# Mutating a helical minibinder around a target tyrosine

A tyrosine sat among the helices of the binding site, with leucines, phenylalanines and basic residues for company. It belonged to the DesA/ISL3 alpha bundle tail domain-containing protein of Paraburkholderia hospita, the target of a 94-residue minibinder. All structures and binding outcomes here came from computation rather than measurement.

Target sequence: MDEPQRRQLPQIFANSQKLRTYIELRNELAAMWERSNASREQLLVQLQDWCHRAEQSGIKALQEFAMRLRRYA

Starting binder: SEEAKAASELKAALIEMVIAVAQILKIILKFLKSPRDDGDGDEEEIEKKLEKRKAKIEKRVSKKVDKVIKKNVNEDAIDELIETVLEEVMKLFD

Co-folded model of the target and the binder:
Amino acid sequence: MDEPQRRQLPQIFANSQKLRTYIELRNELAAMWERSNASREQLLVQLQDWCHRAEQSGIKALQEFAMRLRRYA
Amino acid sequence: SEEAKAASELKAALIEMVIAVAQILKIILKFLKSPRDDGDGDEEEIEKKLEKRKAKIEKRVSKKVDKVIKKNVNEDAIDELIETVLEEVMKLFD
């Protein structure tokens, strides 16, 4: 039997769109090498696409990270 | 407890960004910024330094996330957690 206080974190996971967006973008970043198939050109396209989605995320910290990642590459 | 399990899962979900970024930075350094054929000495040194930075940043992020989670976790705390992780992850670019 769950107590109300013990359920607050699972509800936050379920209800936080920012957390969901963060996790989805993390997963896409982690999988990027497999999609690029070891091609330099494919990796650049995947990085640019990922950065665009991160900049469109509505999360300021991700937007800033994506801008930095673009310049690093 | 269920709360402790959820906190651990939240922490893991946040920290895995450090791992993902360190992995992609290694690939970028190997394939995009250093195209030389004989880079094995430089490549190995770069990977060692990046792995050291990753470990230090993981440790620092873990401590900071623990502090935020010990408070009440709400939507404002989620913003703080994401900012905290990404500010530390940015240090991998240094």

Binder helices 1 and 3 met over that tyrosine, target Y22. Each candidate added two mutations to the baseline, the best design so far, and they were carried forward only where stated.

## L10D and N74D

With L10D and N74D, the candidate was far less likely to bind, by the model. On helix 1, L10 had rested against target F13 and L19, while loop residue N74 only grazed target I12. No reliable pose emerged, perhaps because burying a carboxylate in that greasy patch was too costly.

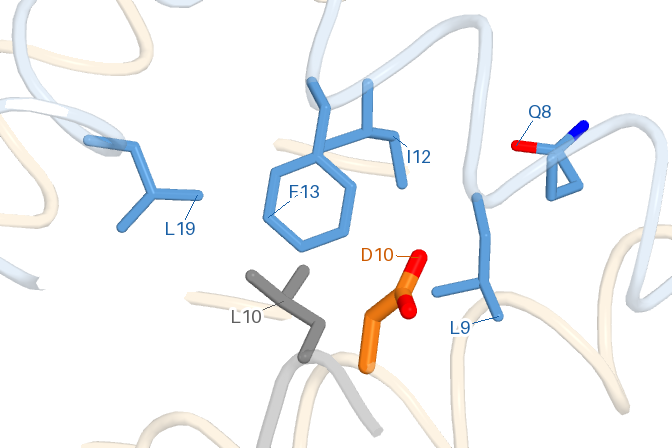
L10D near target F13 and L19, with the old side chain gray, the new one orange and target residues blue. Dashes in these pictures mark polar contacts in a single prediction; some don't hold up in repeat predictions, and the text doesn't count them.

## I27W and K33M

I27W with K33M lowered the modelled likelihood of binding. The helix 1 tryptophan kept target W33 and reached L43, but neighbouring binder I28 lost target L47. In the loop, methionine gave up the lysine's hydrogen bond to the target Y72 backbone. Either loss could have outweighed the gain.

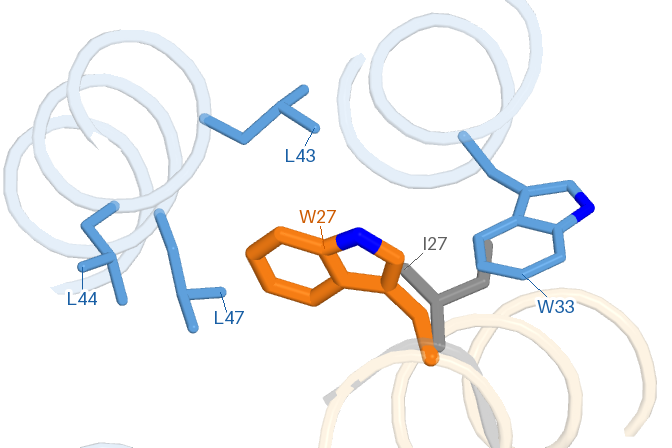
I27W beside target W33, L43 and L47.

## L10W and F93L

L10W and F93L made binding much less likely in the model. Tryptophan retained target F13 but lost L19. On helix 3, F93 had spanned target F65, R68, L69 and Y72, whereas leucine reached only Y72. Both replacements were hydrophobic, so I suspected shape.

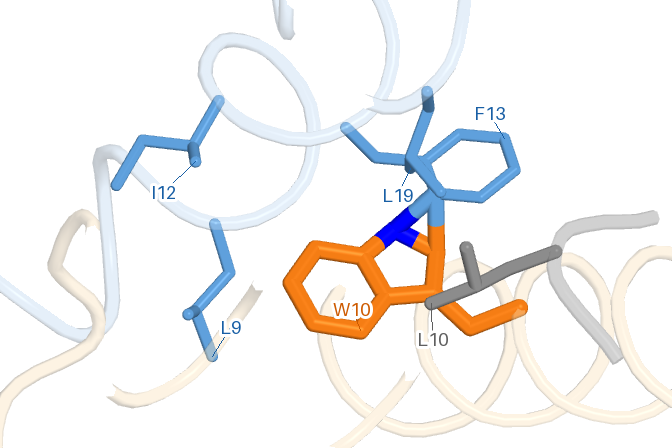
L10W among target L9, I12, F13 and L19.

## L14K and I82V

The model judged L14K with I82V far less likely to bind. L14 and I82 had flanked target Y22 from helices 1 and 3, with I82 also touching target K18. The candidate could not be placed confidently; putting a charge on one side of the ring while trimming the other plausibly spoiled the fit.

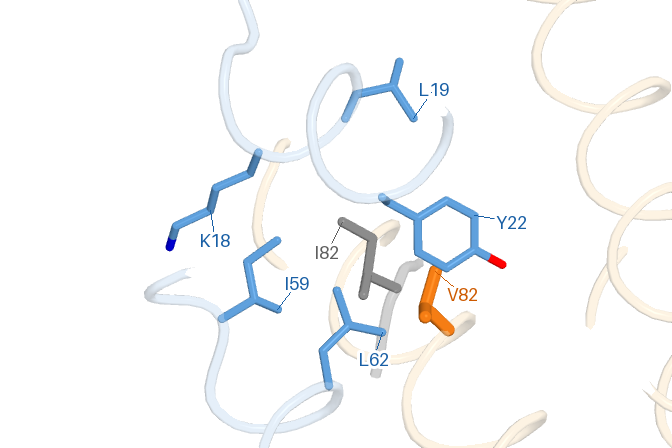
I82V laid onto the baseline pose, near target K18, L19 and Y22.

## L14Y and I24V

With L14Y and I24V, predicted binding became far less likely, and the pose was uncertain. Tyrosine may have crowded target Y22 where leucine had fitted, while valine shortened a helix 1 side chain that had met target L29 and M32.

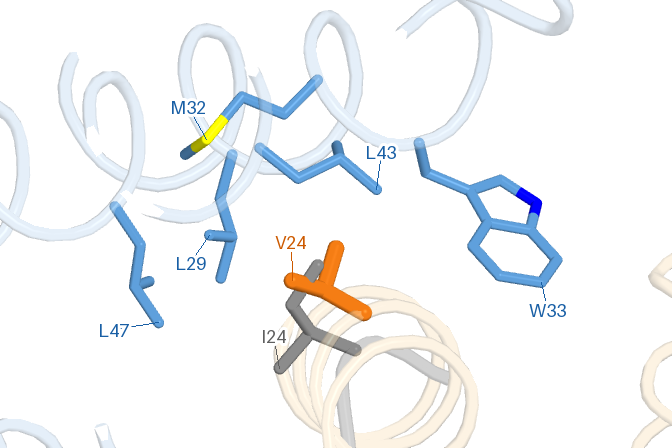
I24V near target L29, M32 and W33.

## L10G and L86I

L10G plus L86I left the candidate much less likely to bind, by the model, with no dependable pose. Glycine removed the side chain facing target F13 and L19 and may have loosened helix 1. On helix 3, L86 had contacted target Y22, A61, L62 and F65, so either mutation could have mattered.

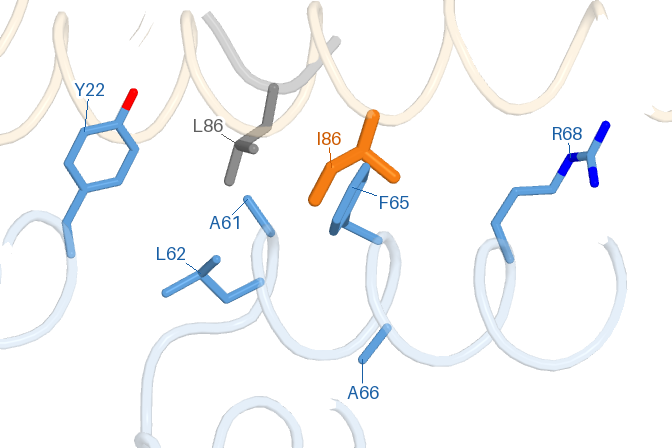
L86I laid onto the baseline pose, near target Y22, A61, L62 and F65.

## E9I and D79E

After E9I and D79E, modelled binding was about as likely as before. Isoleucine on helix 1 still lay against target F13, and the longer acid on helix 3 preserved the salt bridge to target K18. Each apparently did its predecessor's job.

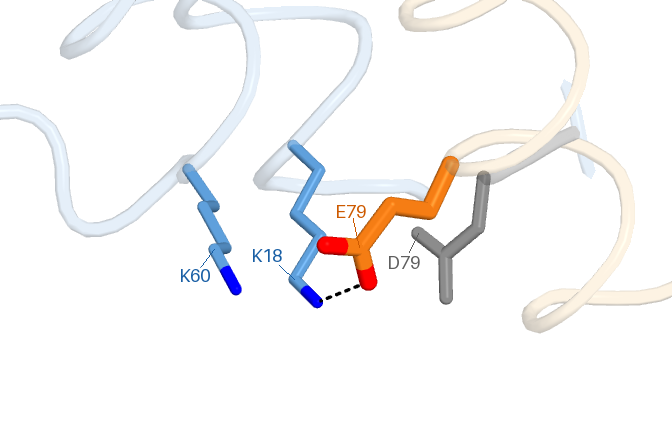
D79E with target K18 and K60.

## M90K and F93Y

M90K with F93Y made binding far less likely, by the model. These helix 3 residues had shared target F65, with M90 also touching target E64. The pose became unreliable, possibly because a new charge and a hydroxyl were ill suited to the nonpolar surface around target F65 and L69.

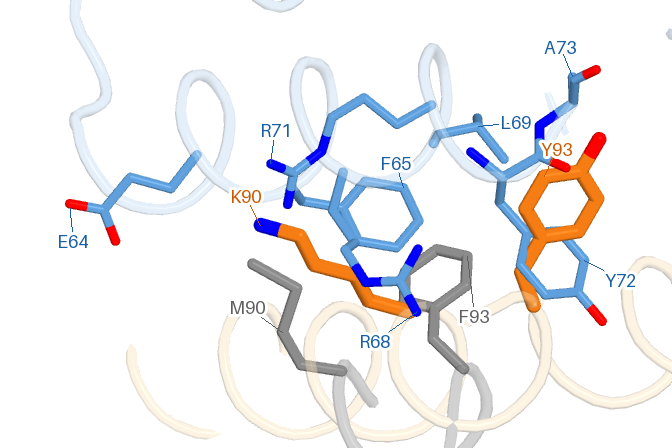
F93Y and M90K laid onto the baseline pose, near target E64, F65, R68, L69 and Y72.

## A13S and F31Y

A13S and F31Y left the predicted chance of binding essentially unchanged. These helix 1 positions kept their backbone hydrogen bonds, to target R26 and R40 respectively, and serine still touched target I23. Neither added hydroxyl found a new partner.

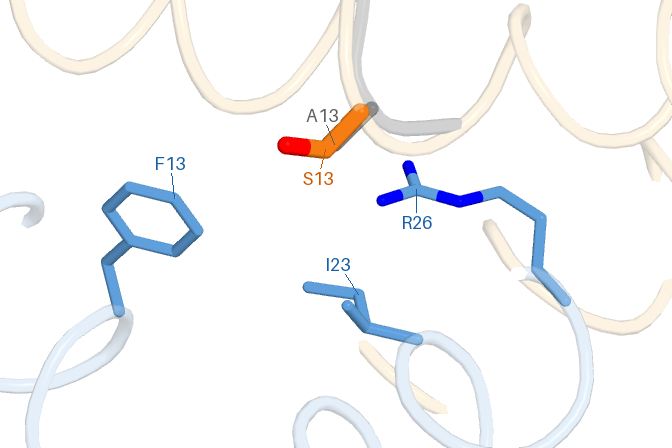
A13S near target F13, I23 and R26.

## E75S and L86I

Carrying E75S and L86I, the candidate was more likely to bind, by the model, and became the baseline. On helix 3, serine brushed target I12 where glutamate had made no lasting contact, and isoleucine kept target Y22, A61, L62 and F65. Binder E3 also picked up target L9, but these small shifts did not clearly explain the gain. In hindsight, L10G seemed the likelier problem in its earlier pairing with L86I.

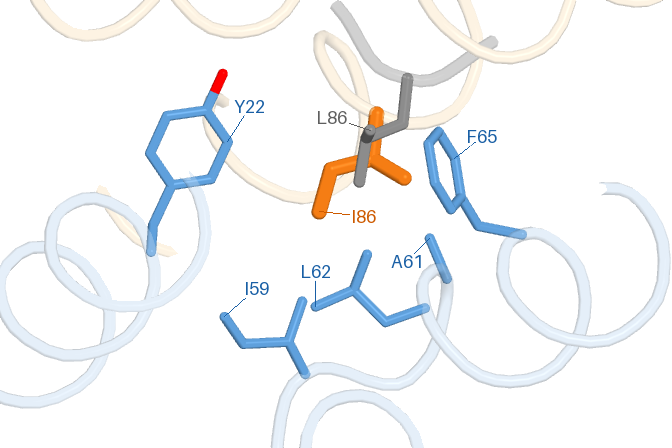
L86I among target Y22, A61, L62 and F65.

## M17F and M90I

M17F and M90I raised the modelled likelihood of binding, and both joined the baseline. On helix 1, phenylalanine kept the methionine's contacts with target Y22 and R26 and added W50 and F65, suggesting that a ring suited this aromatic cluster. Isoleucine retained target E64 and F65 and gained R68, so the credit could not be assigned to either mutation alone.

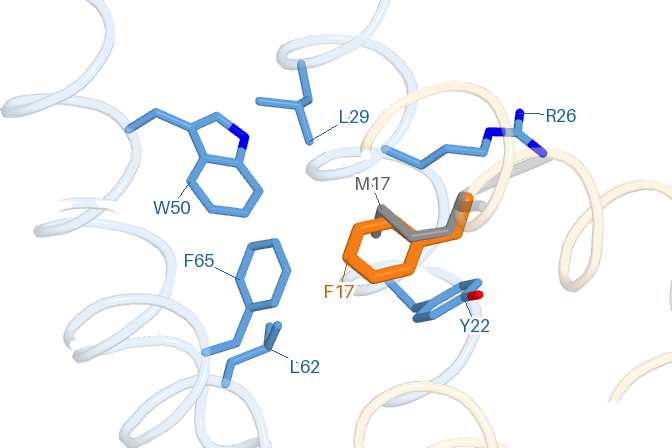
M17F among target Y22, R26, W50 and F65.

## E3F and E83I

The model rated E3F with E83I less likely to bind than the new baseline. Early in helix 1, phenylalanine kept target R6 and added L9, though binder I69 lost that leucine. On helix 3, E83 had formed a salt bridge with target K18, lain against I59 and K60, and hydrogen-bonded to the backbone of K60 and A61. Isoleucine merely skimmed target A61, and the missing polar network was the probable cost.

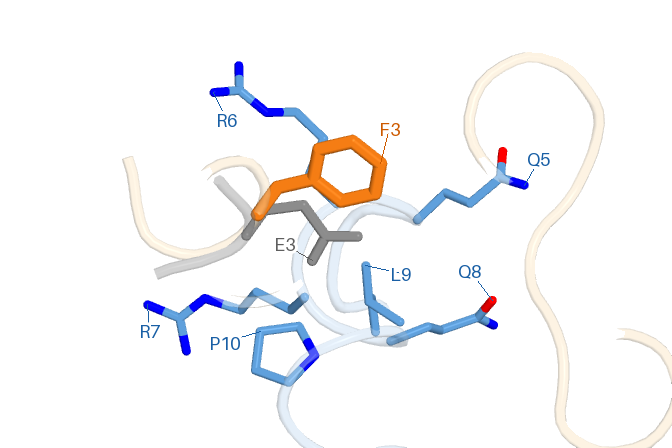
E3F near target R6, L9 and P10.

## A13I and E16S

With A13I and E16S, the candidate was about as likely to bind as the baseline, by the model. Isoleucine held target I23 and gained Y22, but the backbone hydrogen bond to target R26 disappeared. One turn along helix 1, serine replaced the salt bridge to that arginine with a hydrogen bond. Gains and losses may have cancelled.

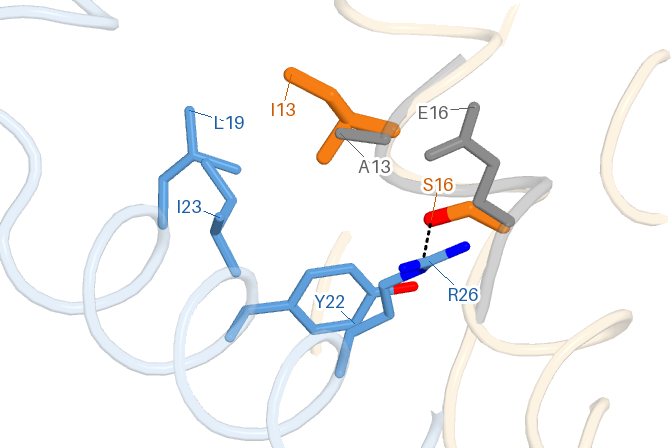
A13I and E16S beside target Y22, I23 and R26.

## A7L and I24T

A7L plus I24T made little difference to the predicted chance of binding. Leucine on helix 1 settled against target L9, while nearby binder A6 and E9 lost contacts. Threonine exchanged target L29 and M32 for packing and a hydrogen bond with W33, which perhaps compensated for its polarity.

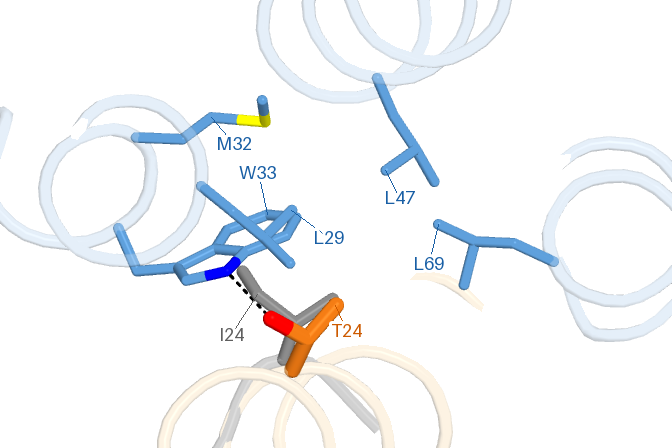
I24T near target L29, M32 and W33.

## A7V and E83K

A7V and E83K left binding less likely in the model. Valine made only glancing contact with target F13. Lysine, like isoleucine before it, forfeited the salt bridge to target K18 and the hydrogen bonds to the K60 and A61 backbone. Both replacements pointed to a need for the acid, although neither was tested alone.

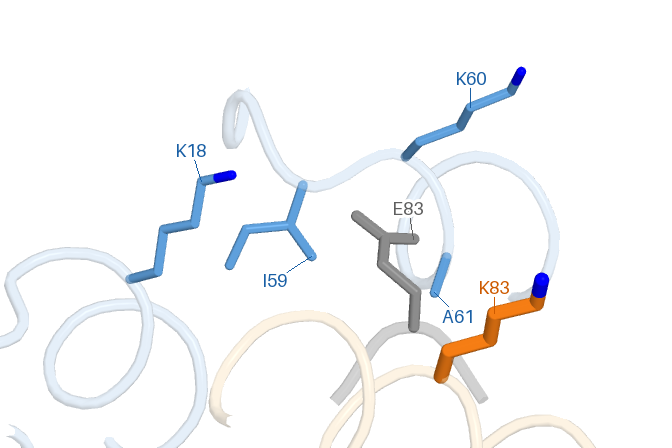
E83K near target K18, I59, K60 and A61.

## I46R and I86A

The candidate with I46R and I86A was far less likely to bind, by the model. Alanine kept target A61 and L62 but no longer reached Y22, and binder F17 lost target F65, suggesting a poorly filled interface centre. Position 46 on helix 2 had no consistent target contact before or after, though arginine might have disturbed the binder's own fold.

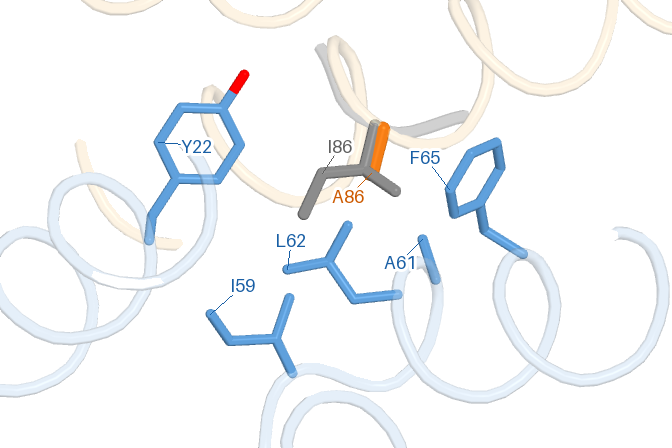
I86A among target Y22, A61, L62 and F65.

## The design with M17F, E75S, L86I and M90I

The best design carried M17F, E75S, L86I and M90I. By the model it was more likely to bind than the starting binder, and its interface was predicted with confidence.

Final binder: SEEAKAASELKAALIEFVIAVAQILKIILKFLKSPRDDGDGDEEEIEKKLEKRKAKIEKRVSKKVDKVIKKNVNSDAIDELIETVIEEVIKLFD

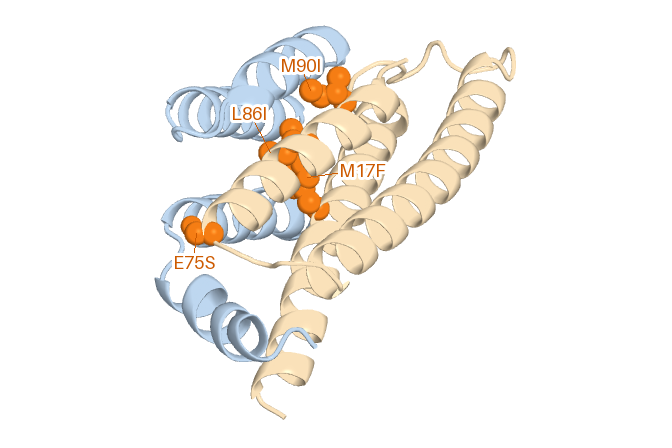
The whole final complex, with the target pale blue, the binder pale orange and the mutated side chains as orange spheres.

The predictions favored a closely fitted hydrophobic centre around target Y22 and F65: leucine at binder position 14, isoleucine at 82, 86 and 90, and phenylalanine at 17 and 93. Leucine at 10 suited the patch by target L19. At the rim, they favored glutamate at 83 for target K18 and the K60 and A61 backbone, and possibly lysine at 33 for the target Y72 backbone. Binder positions 9, 13, 16, 31 and 79 tolerated the replacements tried.

Because mutations came in pairs, these preferences remained inferences. The changes the predictions argued against were charges in the hydrophobic centre, bulky rings at binder positions 10 and 14, smaller side chains at 10, 82, 86 and 93, and loss of the acid at 83.